The target was an antitoxin from unclassified Acidobacteriota, possibly a single domain of it.

Target sequence: MKQVPLSEAKAHLAGLLARVEDLGEPLVITRSGHPAGVLVSVDEYEGLLETLEILSDPRLMKRIRSGLKDLREGRVVGQDEVWG

Starting minibinder: MSLAELVKKIFSSKYVNKDDPEEAQNVVFTLLGFIAELALENPKRFDEEAEEIEEEVEEFIKEILGEEEREEYLKLARRLIRAARFLARAIRRR

Co-folded model of the target and the binder:
Amino acid sequence: MKQVPLSEAKAHLAGLLARVEDLGEPLVITRSGHPAGVLVSVDEYEGLLETLEILSDPRLMKRIRSGLKDLREGRVVGQDEVWG
Amino acid sequence: MSLAELVKKIFSSKYVNKDDPEEAQNVVFTLLGFIAELALENPKRFDEEAEEIEEEVEEFIKEILGEEEREEYLKLARRLIRAARFLARAIRRR
Repeated sequence: MKQVPLSEAKAHLAGLLARVEDLGEPLVITRSGHPAGVLVSVDEYEGLLETLEILSDPRLMKRIRSGLKDLREGRVVGQDEVWG
Repeated sequence: MSLAELVKKIFSSKYVNKDDPEEAQNVVFTLLGFIAELALENPKRFDEEAEEIEEEVEEFIKEILGEEEREEYLKLARRLIRAARFLARAIRRR
């Protein structure tokens, strides 16, 4: 993950935010050479939160995994090797 | 062939018994599992094609579930696709 000193982040925040939005890649902001914060787009942040919500729902995860197993074994729809 | 076309090829509403809501719901979860696998196995293509994939997934759900049932599953599909896209981007950065 790319690291940016706090002084550079202060000076160029608008440009760094635009890059984060365009590239979809978070930036680490360092303070006195230590990782201190992260700049992320709203889309990336919401995607992370949604991922955590789904992964922390064991009944949902069980149904998803079971459905995927049924597909791979040909039990639900008539299709086969779609994993490329 | 696009990933959305692949989804449409594999998941056809004519193979789903629409009079059996439990079966239709189970097929939705199979679809969501397939979508997650597409994102993990094809991260760049999934990220690029995510809007087309979402449109196909939503169309399928609307075809197999009644109007009152479908909203919950449409929301779930949107949540799953957002998460899958995040995971696809994370894999590309490793």

All structures were generated by modelling, and the effects on binding were predicted from them rather than measured.

The first mutant, P21S/E37L, was predicted to bind about as strongly as the starting design, which remained the template. Binder position 21 made no steady contact as either residue. Binder E37 had formed a salt bridge with target R72, whereas leucine only grazed target L68, and binder F29 gained packing on target I64. The bridge may have been dispensable, or its loss offset.

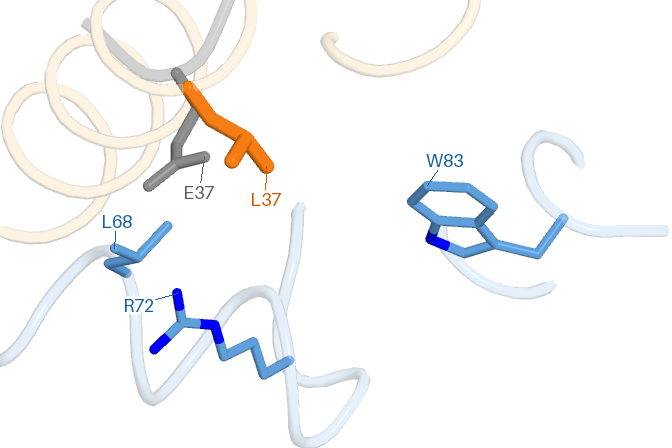
E37L is shown with target L68, R72 and W83, with the old side chain gray, the new one orange and target residues blue. Here and below, any dashes link polar atoms that lie close in one sampled model; a bond that most other predictions lack is treated as absent in the text.

Introduced into the binder, Q25E/T30Q improved the predicted affinity, and this mutant became the template. In helix 2, binder T30 had hydrogen-bonded to the backbone of target G67 and packed against G67, L71 and V76. Glutamine gave up that bond and lay against target G67, D70 and L71, which its longer side chain may suit. Binder position 25 only brushed target R63 before and after. Binder F29 and F86 also gained contact with target I64 and T51, respectively, but neither substitution could be credited alone.

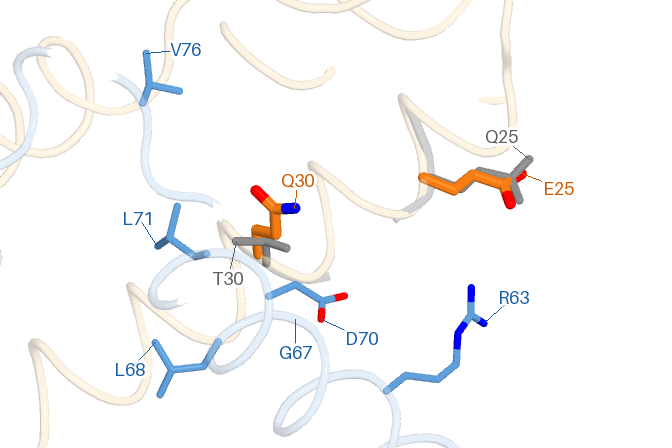
T30Q and Q25E are shown with target R63, G67, D70, L71 and V76.

Versus the template, R82N/R89Y was predicted to be a far weaker binder, and it could not be placed reliably on the target. In helix 4, binder R82 had formed a salt bridge with target E46, while R89 lay at the edge of target D43 and E44. Removing both positive charges probably spoiled the match to this acidic surface.

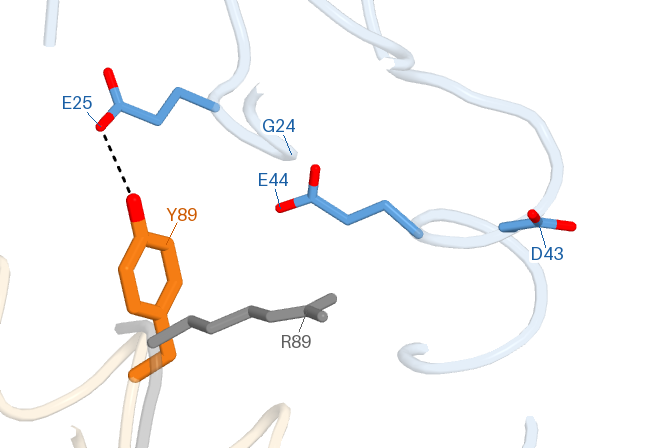
R89Y is shown with target G24, E25, D43 and E44.

Following Q30D/E37V, the target was expected to be bound far worse than by the template, and no dependable binding geometry emerged. Aspartate would put a negative charge near target D70, and valine could not keep the salt bridge to target R72. Since an earlier mutant had tolerated losing that bridge, suspicion fell more on D30, although valine is also a poor helix former.

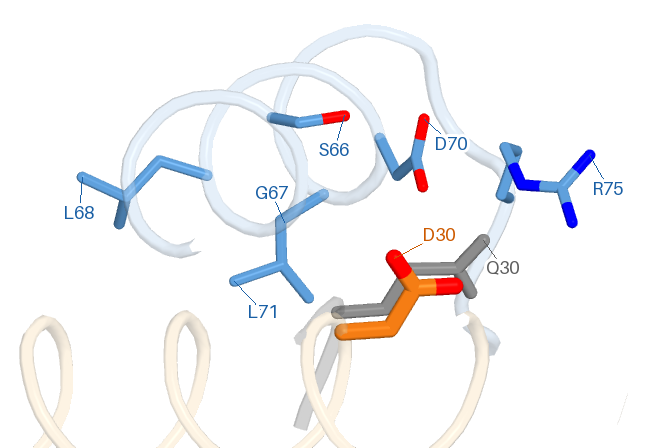
Q30D is shown with target G67, D70, L71 and R75.

In the modelled complex, L32Q/E41R bound less favorably than the template. Binder position 32 lost its light touch on target I64, while the new R41 just reached target W83 and G84. Binder L80 gained packing on target I54 and I64, so the contacts did not readily explain the decline.

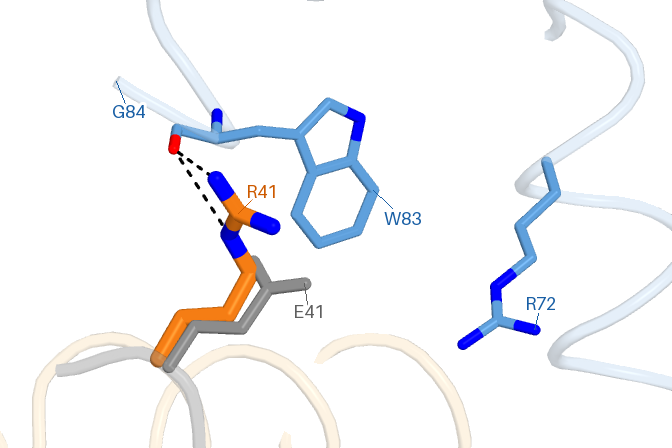
E41R is shown with target R72, W83 and G84.

When F29Y/A83G was assessed, it greatly underperformed the template in predicted binding, and the binder shifted on the target. Binder F29 had rested against target L60, R63 and I64, but tyrosine kept only R63. Binder G83 made a backbone hydrogen bond to target T51 in place of alanine's packing on E50 and T51. A hydroxyl may be unwelcome in the largely nonpolar patch, and glycine both removes a methyl group and tends to loosen a helix.

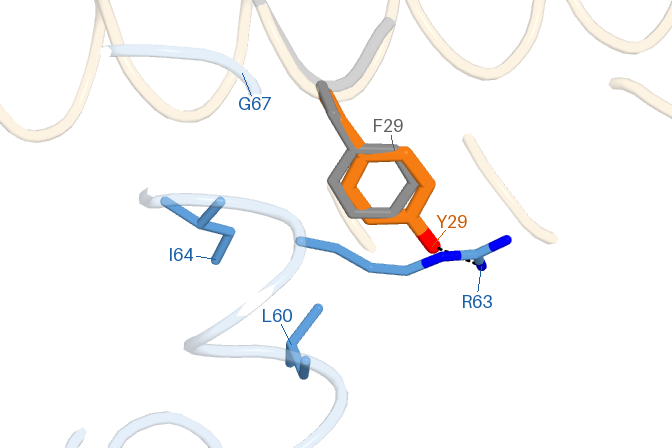
F29Y is shown with target L60, R63, I64 and G67.

The F11Q/A83L mutant was computed to bind far less strongly than the template, with no trustworthy placement. Binder F11, in helix 1, had touched target L71, and binder A83 had sat against target E50 and T51. Leucine may have been too bulky where the helices met, while glutamine would offer L71 a less hydrophobic partner.

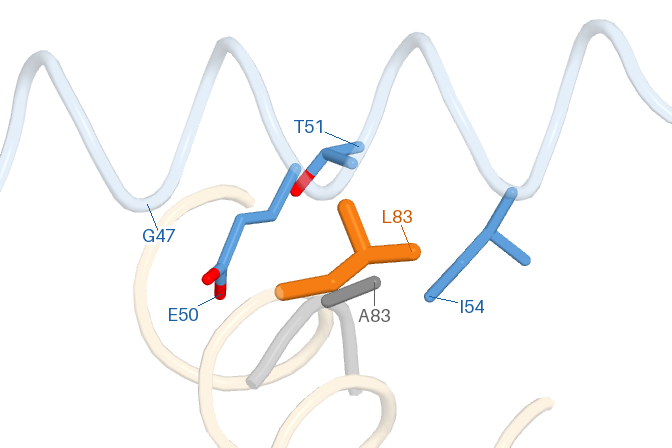
A83L is shown with target G47, E50, T51 and I54.

With E69L/F86W, predicted affinity was roughly conserved, and the template was kept. Binder position 69 stayed out of contact. Binder W86 covered target E44, G47, L48 and T51 as phenylalanine had, and added a hydrogen bond to E44. The site apparently had room for a larger ring, but the extra bond brought no evident benefit.

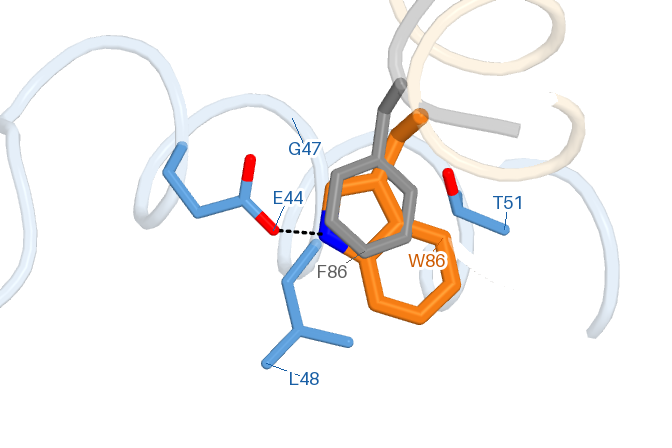
F86W is shown with target E44, G47, L48 and T51.

Compared with the template, E41N/L87E was the weaker binder in the predictions. Binder position 41 had no stable contact either way. Binder L87 had packed against target T51, which glutamate scarcely reached, and binder F86 lost T51 too. A new salt bridge from binder E25 to target R63 apparently did not make up for placing a charge where a nonpolar side chain had fitted.

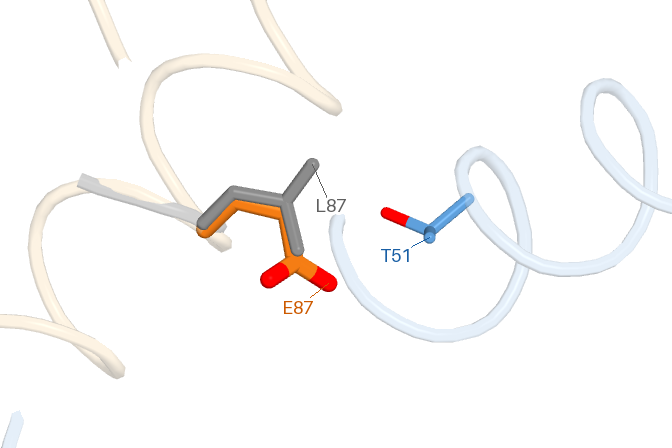
L87E is shown with target T51.

After Q30V/P43A, the target was predicted to be bound much worse than by the template. Binder V30 lay against target G67, L71 and V76, much as the original threonine had, and lost glutamine's contact with D70. Binder Y15 gained target V77, while binder F86 lost target T51. A short, branched residue may fit position 30 poorly, though replacing the proline in helix 3, away from the target, could also have altered the binder's shape.

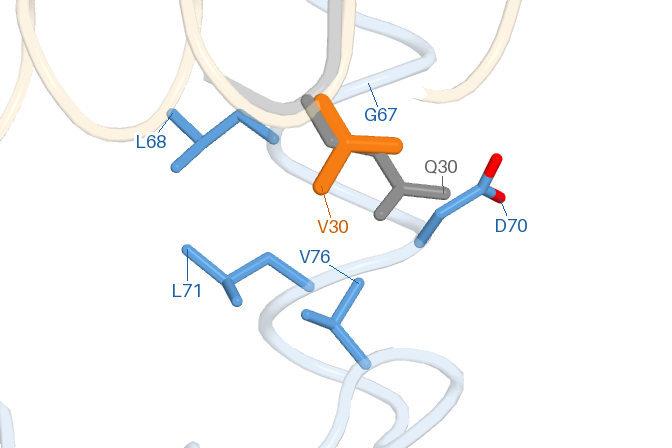
Q30V is shown with target G67, D70, L71 and V76.

In models of the complex, K9R/F34W bound about as favorably as the template and was not carried forward. Binder K9 had formed a salt bridge with target E81, which arginine did not maintain. Binder W34 kept phenylalanine's contacts with target L71 and W83 and added V82, while binder F86 lost target T51. The gains and losses may have cancelled.

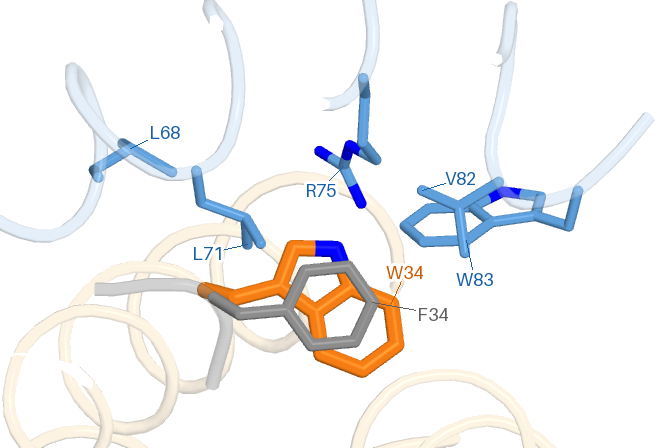
F34W is shown with target L71, V82 and W83.

On assessment, R79L/R82L fell far short of the template's predicted binding and had no well-defined position on the target. The binder's R79 and R82 had formed salt bridges with target E50 and E46, respectively. Leucine can mimic the nonpolar stem of arginine but not its charge, which again suggested that this face of helix 4 needed basic residues.

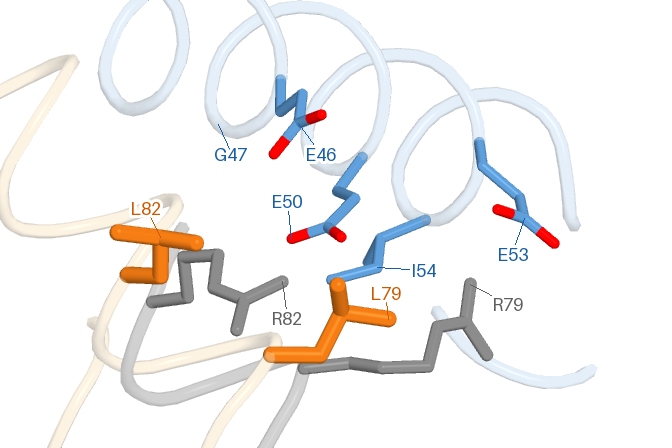
R79L and R82L are shown with target E46, G47, E50, E53 and I54.

The F11R/R79K mutant was predicted to bind less strongly than the template. Binder K79 packed along target E50, E53 and I54, with its salt bridge now to E53 instead of E50. Binder positions 11 and 30 both lost target L71, although binder L6 gained it, and binder A83 lost target E50. Keeping the charge at position 79 thus did not preserve the interface, but either substitution could have been responsible.

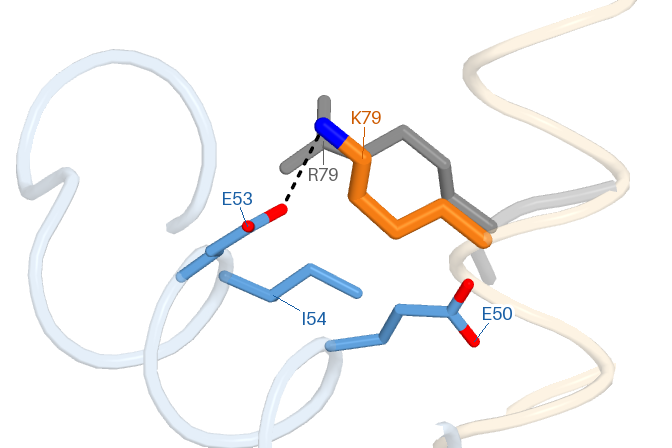
R79K is shown with target E50, E53 and I54.

Introducing Q30N/F34H severely compromised the computed affinity. Binder N30 hydrogen-bonded to the backbone of target G67 and touched V76, but lacked glutamine's packing along G67, D70 and L71. Binder H34 kept target L71 and lost W83. The shorter amide and the smaller, more polar ring probably covered this region less well.

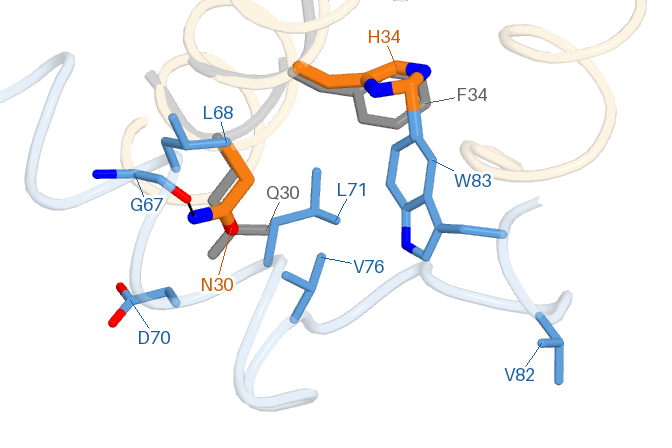
Q30N and F34H are shown with target G67, D70, L71, V76 and W83.

Against the template, F11Y/L76H was expected to be much the weaker binder, and its placement was uncertain. Binder F11 had met target L71, and binder L76 had met target L60. Both substitutions brought polar groups toward leucines, which offer no side-chain hydrogen bonds to compensate for burying them, a plausible reason for the loss.

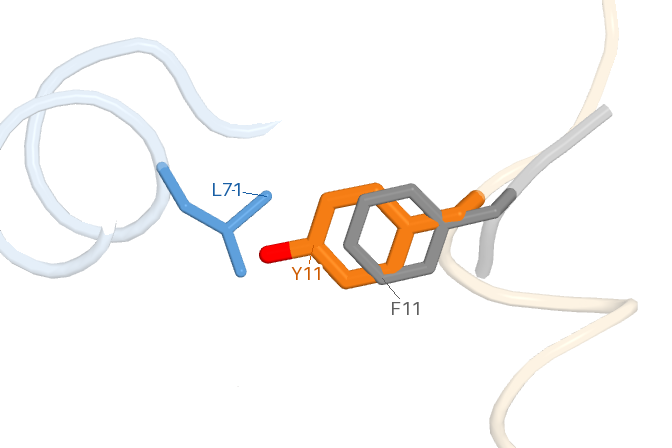
F11Y is shown with target L71, with the mutant laid onto the template's pose.

Following G33L/E41W, modelled binding was far worse than the template's, with no convincing arrangement of the complex. Binder G33 had lain just within reach of target I64 and L68, while E41 had no lasting contact. Glycine may have let helix 2 approach the target more closely than leucine could, though an effect of the bulky tryptophan was not excluded.

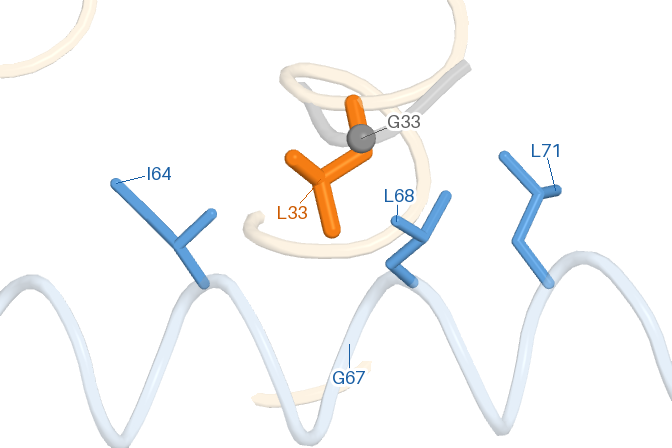
G33L is shown with target I64, G67, L68 and L71.

In the computed complex, P21S/R82K bound more favorably than the template and replaced it. Binder S21 remained out of contact. Binder K82 kept the salt bridge to target E46 and the packing on E46 and G47, but no longer touched E50, and binder F86 lost target T51. These contacts did not explain the gain. P21S had appeared earlier in a neutral mutant, which hinted at a role for lysine without isolating it.

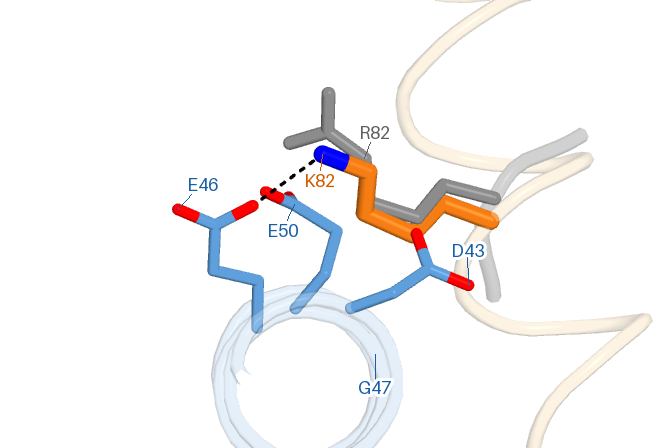
R82K is shown with target D43, E46, G47 and E50.

Assessed against this new template, F29Q/R79K performed far worse in predicted binding and could not be positioned with confidence. Glutamine removed the binder ring that had spanned target L60, R63 and I64, and lysine replaced the arginine paired with target E50. Both positions had also been changed in earlier unfavorable mutants, so both may have contributed.

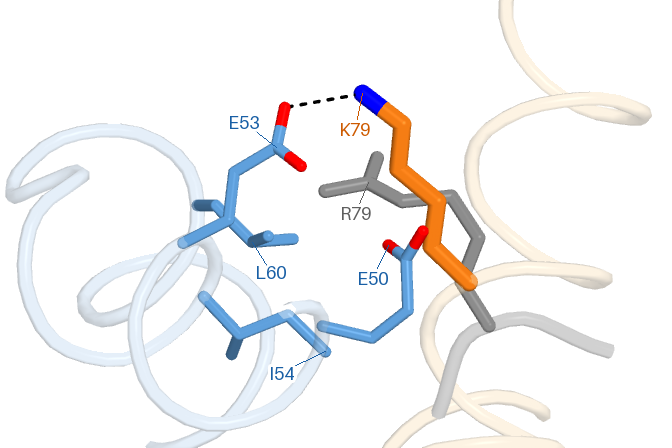
R79K is shown with target E50, E53, I54 and L60.

The best design overall carried P21S/Q25E/T30Q/R82K. It was predicted to bind far better than the starting design, and its interface was modelled with confidence.

Final sequence: MSLAELVKKIFSSKYVNKDDSEEAENVVFQLLGFIAELALENPKRFDEEAEEIEEEVEEFIKEILGEEEREEYLKLARRLIKAARFLARAIRRR

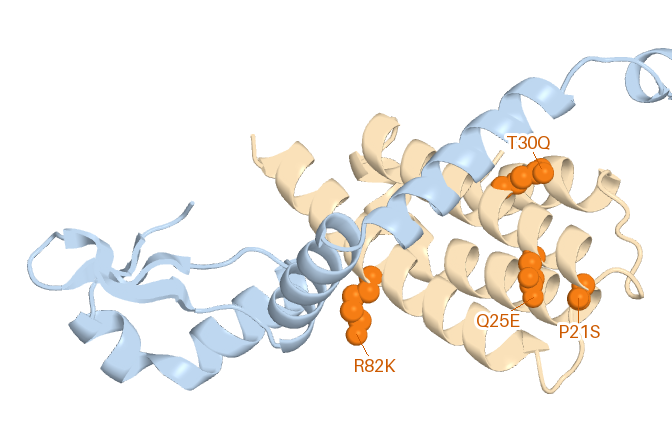
The whole final complex is shown with the target pale blue, the binder pale orange and the side chains that differ from the start as orange spheres.

Along the target's acidic helix, the predictions favored positive charge on binder helix 4. In the final model, binder R79 paired with target E50, K82 with target E46, R89 with target D43 and E44, and R93 with target E44. Between these charges, the favored binder residues were a small alanine at 83, an aromatic ring at 86 (phenylalanine or tryptophan) and leucine at 87, together covering target G47, L48 and T51.

Along the target's stretch from L60 to L71, the predictions favored hydrophobic binder residues: phenylalanine at 11 and 29, leucine at 76, and phenylalanine or tryptophan at 34. They also favored glutamine at 30 over the shorter residues tried, and glycine at 33, while the salt bridge from binder E37 appeared less important.

Because substitutions came in pairs, each of these preferences was an inference. Taken together, the predictions argued against neutralizing the basic face of helix 4, making the hydrophobic contacts more polar, shortening the side chain at binder position 30, or adding bulk at binder positions 33 and 83.